# Mutating an antibody Fv against a DUF86 domain-containing protein

The target was a DUF86 domain-containing protein: MELVEEHLKELKKYLDVWKKYKKEVKFWDFYENIDVQNMVLHCLFVAIQSAIDVANDIIVMKNLEEPSTYKESFEILRKNKIIPERLAKNLMALAGFRNIIAHLYFRVDTEKAYRVLKAGDRHLEEFFKIVRKFAKK

The starting Fv, numbered sequentially along each chain, was: VH: EVQLQQSGTVLARPGASVKMSCKASGYEFTHYPIHWVKQRPGQGLEWIGTIYILDLNESYNQKFKGKAKLTAVTSASTAYMEVSSLTNEDSAVYYCTRMSLNGDDPSNYWGQGTSVTVSS VL: DVLMTQTPLSLPVSLGDQASISCRSSQSLSDGNGQNFLEWYLQKPGQSPKLLIYKASERASGVPDRFSGSGSGTDFTLKISRVEAEDLGVYYCFQYFKGFTFGGGTKLEIK

A model of the two together, with the target as the first chain:
């Protein structure tokens, strides 16, 4: 209860920051300035990680199968009809992107990262709305 | 297959403007930039500017600010460049190109060029 | 603005010769990880430019291994180990570290 509430609070906090950066950050500012890149990527990383943490909290609360990967956490929620298949696919793709951020060196594609900034928040928002309501019941 | 198809030859008078097009096909147009490059007859390549299509955000060579204007229509997969206040120095072939920004395994693709001739 | 200087402007060769083309930038094109933001292009007469080398030393897909790029920081070299007729044209270096700049070009031509 308290742990899932903490992770939901963290997810909401970083979703709000994500929406701010989505509105304010232009491509060439993101591309040219390493400080802007680090600021944005940190926000994306924490938001996605917080969603994974919420998923894992629900898995424990419902005594579901233990996941072996971060992507599998969302597939387990789909298998147990907690989230729809379309959302699960998109969240698994975001988990994959989070893994790319975690191993940042020469592999960050700034064009791909910018696309995630502009479009990825809606999947986490939908997830938040579903699991917030589920956890209160 | 990725292709960039440019509009045809333009004959223009000094002081006029010209708007040329670059139609992209074979890829997700919004995922990549479009660069514009100038080449005067018998001379080298000169970068004009780049438009990032997803947010229609432009970056220009300082020399061409106010001279060139980059736009795009995403639904038509077409980028445009307008060159204003034409002089004979603007007589050139103009290329659109999708060049890599990150350089990891760049595939790049060039249009065939649009020839612009400015004569009094 | 980053200035790019190519030498020589014209390089006459016999077929089978080695050719070497130099490109120098006004500031380093290397990032903190040692990656070099430098490319080489070939433009044949009547054609659009074609990418040969990226990251200063990596051959683009389909480019023969007789082409090699080297250098770092401000000094870069393109070498052709055995020039063939299809290699004739104008070679350009191109930086994408800060803004975008082409070098002035080097014409590879038969003696």
């Amino acid at each position: 209860m308290e742990l899932v509430e903490e992770h939901l609070k963290e997810l909401k906090k970083y979703l709000d920051v994500w929406k701010k950066y989505k509105k304010e950050v232009k491509f060439w500012d993101f591309y040219e300035n390493i400080d802007v890149q680090n600021m944005v990527l940190h926000c994306l990383f924490v938001a996605i990680q917080s969603a994974i943490d919420v998923a894992n909290d629900i898995i424990v609360m419902k005594n579901l199968e233990e996941p072996s990967t971060y992507k599998e956490s969302f597939e387990i929620l789909r298998k147990n009809k907690i989230i729809p298949e379309r959302l699960a696919k998109n969240l698994m793709a975001l988990a994959g992107f989070r893994n790319i951020i975690a191993h940042l060196y020469f592999r960050v594609d700034t064009e791909k990262a910018y696309r995630v900034l502009k479009a990825g928040d809606r999947h986490l928002e939908e997830f938040f709305k579903i699991v917030r309501k589920f956890a209160k019941k | 297959e990725v292709q960039l198809q440019q509009s045809g030859t333009v004959l223009a008078r000094p002081g006029a403007s010209v708007k040329m097009s670059c139609k992209a096909s074979g890829y997700e147009f919004t995922h990549y930039p479009i660069h514009w490059v100038k080449q005067r007859p018998g001379q080298g390549l000169e970068w004009i500017g780049t438009i990032y299509i997803l947010d229609l955000n432009e970056s220009y060579n300082q020399k061409f600010k106010g001279k060139a204007k980059l736009t795009a229509v995403t639904s038509a997969s077409t980028a445009y460049m307008e060159v204003s206040s034409l002089t004979n120095e603007d007589s050139a072939v103009y290329y659109c190109t999708r060049m890599s920004l990150n350089g990891d395994d760049p595939s790049n693709y060039w249009g065939q060029g649009t020839s612009v001739t400015v004569s009094s | 603005d980053v200035l790019m200087t190519q030498t020589p402007l014209s390089l006459p060769v016999s077929l089978g010769d080695q050719a070497s083309i130099s490109c120098r930038s006004s500031q380093s094109l290397s990032d903190g990880n040692g990656q070099n933001f430098l490319e080489w292009y070939l433009q044949k007469p009547g054609q659009s430019p074609k990418l040969l080398i990226y990251k200063a030393s990596e051959r683009a897909s389909g480019v023969p291994d007789r082409f090699s790029g080297s250098g770092s920081g401000t000094d870069f070299t393109l070498k052709i180990s055995r020039v063939e007729a299809e290699d004739l044209g104008v070679y350009y270096c191109f930086q994408y570290f800060k803004g975008f700049t082409f070098g002035g070009g080097t014409k590879l031509e038969i003696k």

All structures and binding outcomes described here came from computation, and none was measured in an experiment.

## Mutant 1

The first mutant had phenylalanine in place of heavy Tyr32 and aspartate in place of light Tyr96. These tyrosines had only grazed target Glu111 and Tyr31, respectively.

Predicted binding was greatly reduced, so the starting design remained the baseline. No reliable bound arrangement emerged. Such faint contacts do not explain the loss, although either tyrosine might have supported the shape of the binding loops.

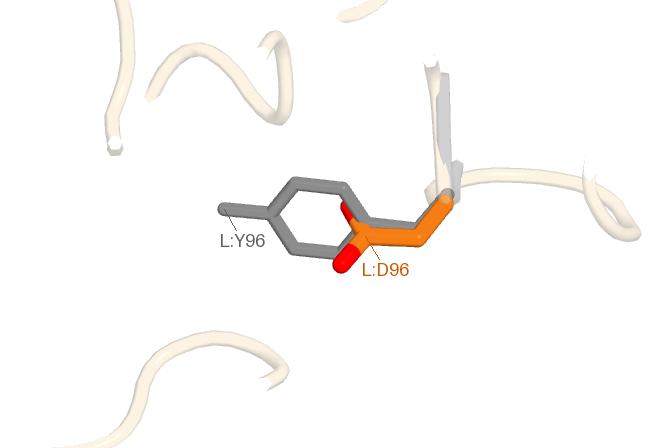
Aspartate in place of light Tyr96, overlaid on the baseline pose, with the old side chain gray, the new one orange and no target residue (blue in other close-ups) near enough to draw. Here and below, any dashes link polar atoms that lie close in one sampled model; the text follows the consensus of the predictions, so the two can differ.

## Mutant 2

Arginine went in place of heavy Ser59, which had rested against target Trp28, and tyrosine in place of light Asn33, which had contacted target Phe106.

The pair was predicted to strengthen binding and became the baseline. Heavy Arg59 kept the contact with target Trp28 and added a salt bridge to target Glu32. Light Tyr33 only brushed target Tyr105 and Arg107, and heavy Asn102 lost a hydrogen bond to target Thr110. Arginine can lie along a ring while reaching a nearby carboxylate, a plausible benefit, but neither mutation was tested alone.

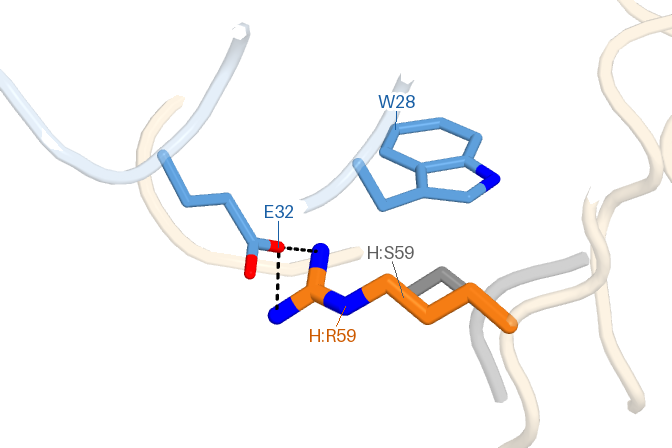
Arginine in place of heavy Ser59, with target Trp28 and Glu32.

## Mutant 3

This mutant carried aspartate in place of heavy Asn57 and tryptophan in place of light Tyr33. The asparagine had lain against target Lys26 and Trp28, making backbone hydrogen bonds with the latter. The tyrosine had skimmed target Tyr105 and Arg107.

Predicted binding was reduced, and the pair was dropped. Heavy Asp57 kept the old contacts and added a hydrogen bond to the backbone of target Phe27, whereas light Trp33 found no lasting partner. The larger ring may have fitted poorly.

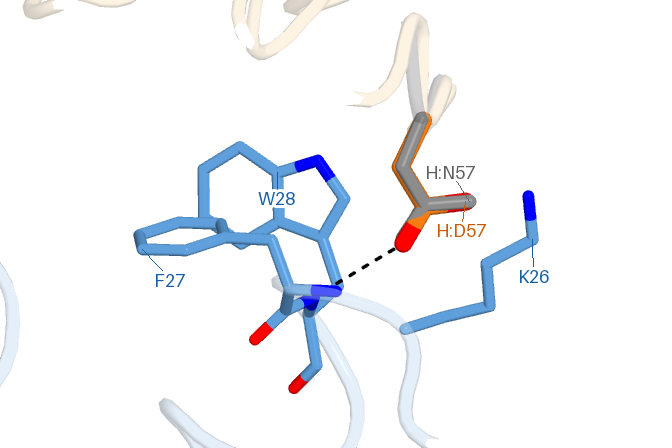
Aspartate in place of heavy Asn57, with target Lys26, Phe27 and Trp28.

## Mutant 4

Valine was put in place of heavy Asp55, and histidine in place of heavy Leu101. The aspartate had hydrogen-bonded to target Tyr114 and the Phe27 backbone, while the leucine had nestled among target Phe27, Trp28, Tyr31 and Glu111.

The mutations were predicted to weaken binding severely, and the baseline stood. The complex could not be modelled with confidence. Valine's side chain cannot hydrogen-bond, and histidine brings polarity into an aromatic patch, so either could have been costly.

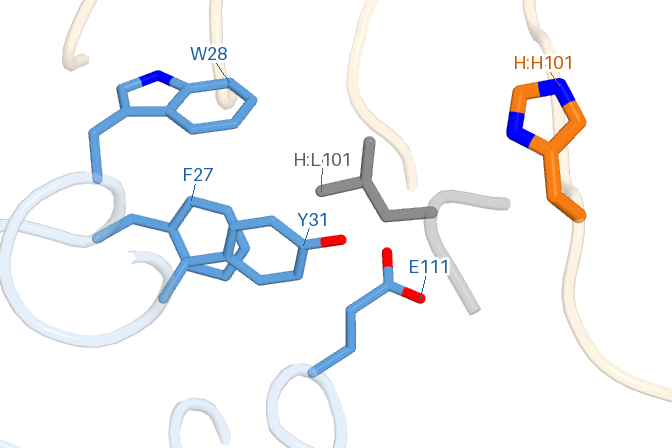
Histidine in place of heavy Leu101, overlaid on the baseline pose, with target Phe27, Trp28, Tyr31 and Glu111.

## Mutant 5

Leucine in place of heavy Asn57 was combined with glutamine in place of heavy Glu58. The asparagine had touched target Lys26 and hydrogen-bonded with target Trp28, which the glutamate scarcely reached.

Predicted binding was sharply reduced, and neither mutation was kept. No dependable pose was available to inspect. Leucine may have left the target backbone without a polar partner, though the lost charge at heavy position 58 could also have mattered.

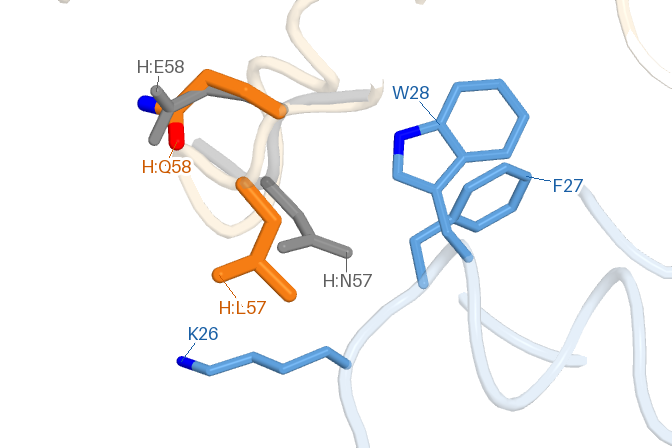
Leucine in place of heavy Asn57 and glutamine in place of heavy Glu58, overlaid on the baseline pose, with target Lys26, Phe27 and Trp28.

## Mutant 6

Lysine went in place of heavy Arg59, the partner of target Trp28 and Glu32, and methionine in place of light Gln35, which had no consistent target contact.

This pair was predicted to weaken binding greatly and was discarded. Its placement on the target was uncertain. Lysine keeps the charge but lacks arginine's flat guanidinium group, which may have suited the tryptophan and glutamate together. An indirect effect of methionine remained possible.

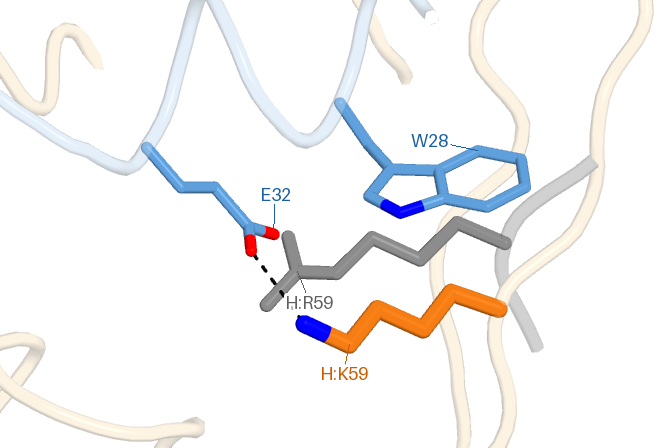
Lysine in place of heavy Arg59, with target Trp28 and Glu32.

## Mutant 7

The sole mutation was phenylalanine in place of heavy Tyr52, whose ring had leaned on target Phe27 and Trp28.

Predicted binding was improved, making this the baseline. Heavy Phe52 retained both contacts and also reached target Glu111 and Tyr114. Heavy Pro33 now met target Trp28, and heavy Asn102 touched target Asp109 and regained its bond to target Thr110. Removing the hydroxyl probably let the ring settle more snugly among the target's aromatic side chains.

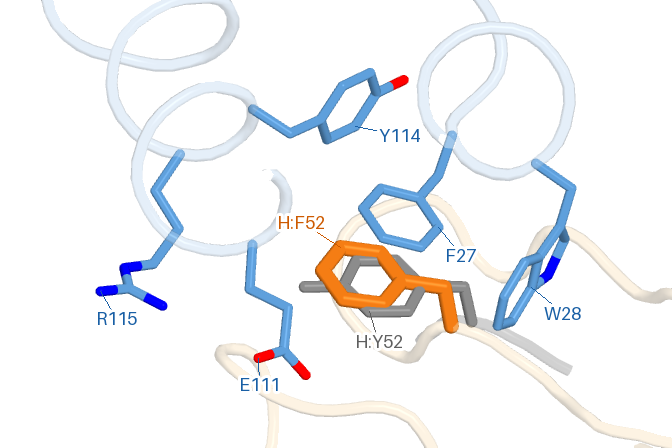
Phenylalanine in place of heavy Tyr52, with target Phe27, Trp28, Glu111, Tyr114 and Arg115.

## Mutant 8

Aspartate was tried in place of heavy His31, which had lain against target Arg115 and hydrogen-bonded to it through its own backbone.

The mutation was predicted to weaken binding and was not retained. The backbone bond survived, but the packing disappeared. Heavy Pro33 and Phe52 also lost target Trp28, and heavy Asn102 lost its bond to target Thr110. A complementary charge apparently could not replace the fit of the histidine ring.

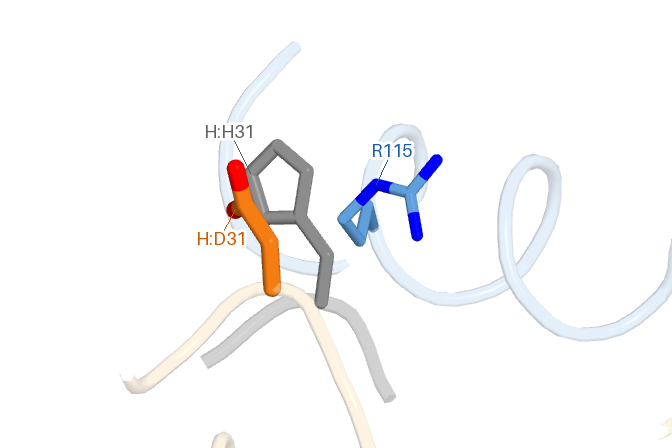
Aspartate in place of heavy His31, with target Arg115.

## Mutant 9

This mutant had valine in place of light Phe100, which had pressed against target Trp28 and Tyr31.

Predicted binding was greatly reduced, so phenylalanine stayed. Light Val100 made no stable target contact, and a new salt bridge between light Asp31 and target Arg107 did not compensate. Although hydrophobic, valine was probably too short to reach the target's rings.

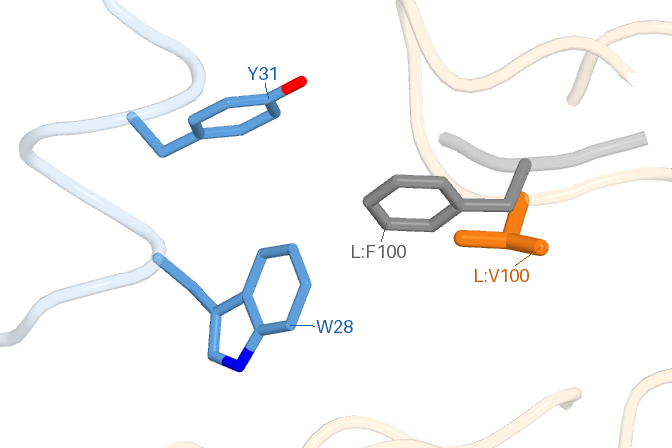
Valine in place of light Phe100, with target Trp28 and Tyr31.

## Mutant 10

Aspartate in place of heavy Asn57 was now paired with proline in place of heavy Gly103. The asparagine had engaged target Lys26 and Trp28, while the glycine had no regular target partner.

Together they were predicted to strengthen binding, and both entered the baseline. Heavy Asp57 again added a hydrogen bond to the backbone of target Phe27, and light Tyr33 settled against target Tyr105. Heavy Pro33 and Phe52 lost target Trp28, and heavy Asn102 lost its bond to target Thr110.

Heavy Pro103 made no persistent contact but may have stiffened its loop. Because the same aspartate appeared in mutant 3, the result seemed to depend on its companion mutation or the changed baseline.

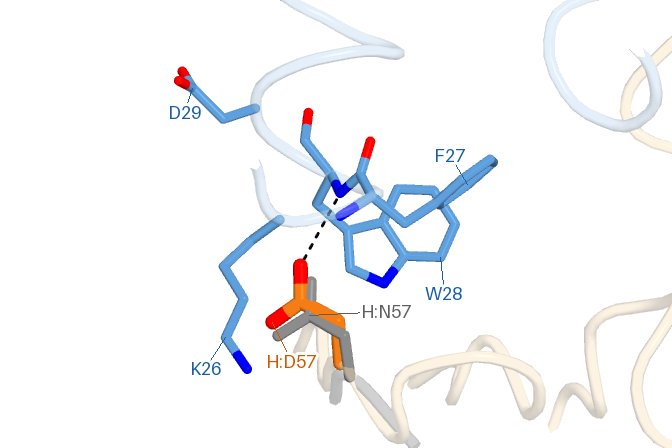
Aspartate in place of heavy Asn57, with target Lys26, Phe27, Trp28 and Asp29.

## Mutant 11

Threonine went in place of heavy Glu58, which had made only glancing contact with target Trp28.

Predicted binding was essentially unchanged, and the baseline was kept. Threonine touched that tryptophan just as lightly, while light Tyr33 lost its packing against target Arg107. The side chain at heavy position 58 appeared to contribute little.

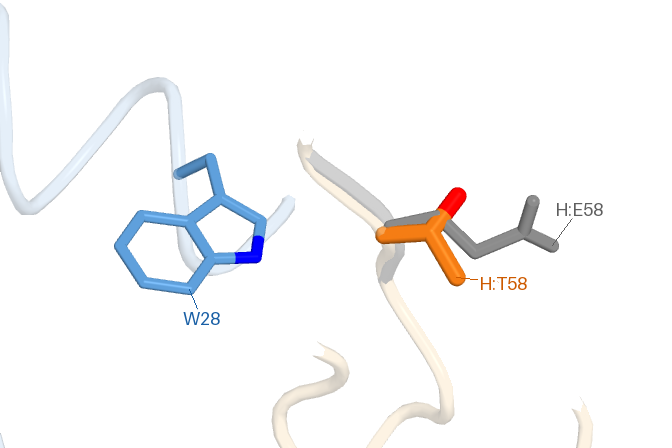
Threonine in place of heavy Glu58, with target Trp28.

## Mutant 12

The mutations were aspartate in place of heavy His31, which had contacted target Arg115, and serine in place of heavy Arg59, which had spanned target Trp28 and Glu32.

They were predicted to weaken binding substantially and were set aside. Heavy Asp31 did form a salt bridge with target Arg115 this time, but heavy Ser59 touched only target Trp28. Heavy Phe52 also lost target Glu111, and light Tyr33 lost target Arg107. The new salt bridge seemingly could not offset these losses, including the bridge to target Glu32.

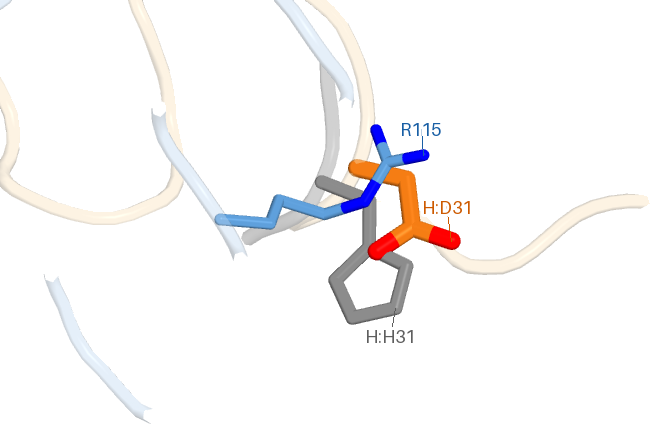
Aspartate in place of heavy His31, with target Arg115.

## Mutant 13

Leucine in place of heavy Arg59 accompanied valine in place of light Phe100. Both old residues had contacted target Trp28, and the arginine had also paired with target Glu32.

Predicted binding was severely reduced, leaving the baseline intact. Heavy Leu59 still met the tryptophan but could form no salt bridge, and light Val100 lost steady contact. Heavy Phe52 and Ser100 lost contacts with target Glu111. A new backbone hydrogen bond from light Gly99 to target Glu32 was apparently too little compensation.

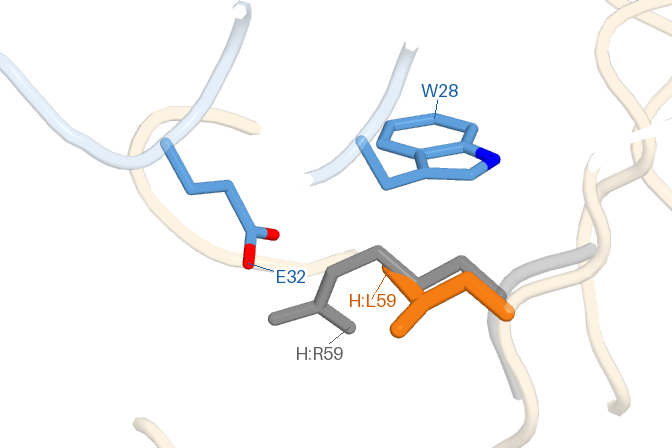
Leucine in place of heavy Arg59, with target Trp28 and Glu32.

## Mutant 14

Glycine was put in place of heavy Leu101, which had sat among target Phe27, Trp28, Tyr31 and Glu111.

The mutation was predicted to weaken binding, so leucine remained. Heavy Gly101 preserved only the backbone hydrogen bond to target Glu111. Heavy Pro33 and Phe52 gained contact with target Trp28, and light Gly99 bonded to target Glu32, but removing the side chain probably left the aromatic patch poorly covered.

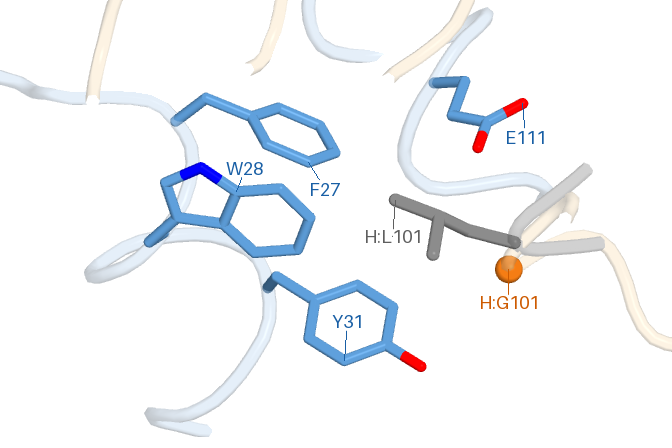
Glycine in place of heavy Leu101, with target Phe27, Trp28, Tyr31 and Glu111.

## Mutant 15

Tyrosine went in place of both heavy Leu54 and heavy Ser100. The leucine had rested on target Tyr114, Arg115 and Lys118, and the serine had hydrogen-bonded to target Glu111.

Predicted binding was greatly reduced, and the baseline held. Heavy Tyr54 lost target Tyr114, while heavy Tyr100 lay against target Glu111 and bonded to target Asp109 instead. Despite extra packing around target Phe27 and Trp28, heavy Asp55 lost its bond to the target backbone. One or both bulky rings may have displaced neighbouring residues.

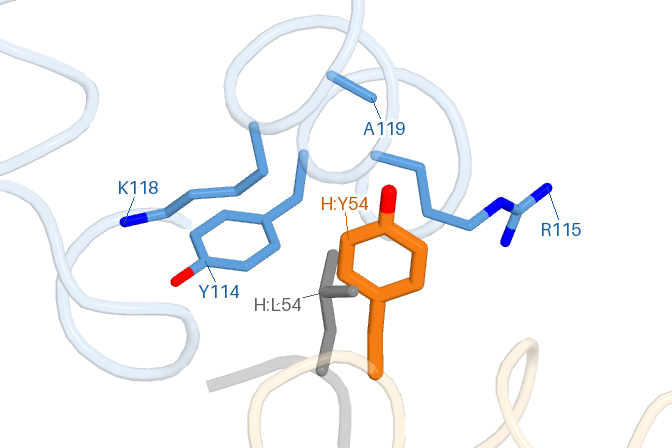
Tyrosine in place of heavy Leu54, with target Tyr114, Arg115, Lys118 and Ala119.

## What the predictions favored

The best design was mutant 10, with predicted binding greatly improved over the start and a confidently modelled interface. It carried heavy Phe52, Asp57, Arg59 and Pro103, plus light Tyr33.

Its sequence was: VH: EVQLQQSGTVLARPGASVKMSCKASGYEFTHYPIHWVKQRPGQGLEWIGTIFILDLDERYNQKFKGKAKLTAVTSASTAYMEVSSLTNEDSAVYYCTRMSLNPDDPSNYWGQGTSVTVSS VL: DVLMTQTPLSLPVSLGDQASISCRSSQSLSDGYGQNFLEWYLQKPGQSPKLLIYKASERASGVPDRFSGSGSGTDFTLKISRVEAEDLGVYYCFQYFKGFTFGGGTKLEIK

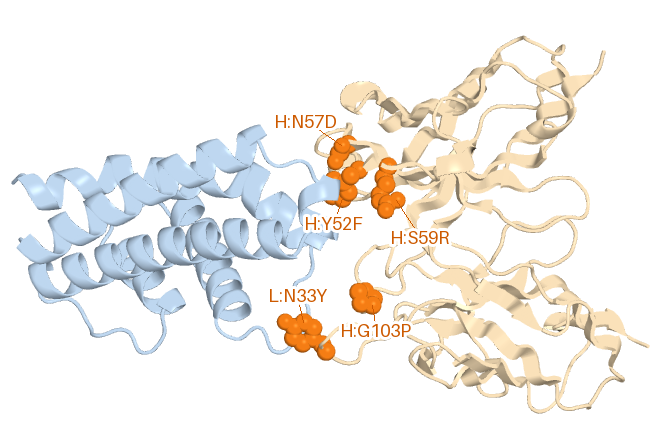
The whole final complex, with the target pale blue, the binder pale orange and side chains that differ from the start as orange spheres.

The predictions favored hydrophobic cover for the target's aromatic patch of Phe27, Trp28, Tyr31 and Tyr114. Single mutations supported phenylalanine over tyrosine at heavy 52, leucine over glycine at heavy 101, and phenylalanine over valine at light 100. Beside target Arg115, histidine was preferred to aspartate at heavy 31.

Evidence elsewhere came from paired mutations and was less certain. It favored arginine at heavy 59 to reach target Glu32, short hydrogen-bonding side chains at heavy 55 and 57 along the target backbone, and leucine and serine at heavy 54 and 100. Heavy Pro103 and light Tyr33 accompanied predicted gains, but their individual contributions were unresolved.

The predictions argued against shrinking the central hydrophobic residues, replacing the polar partners of the target backbone with nonpolar ones, adding bulk at heavy 54 and 100 together, or trading a well-fitted side chain for charge alone.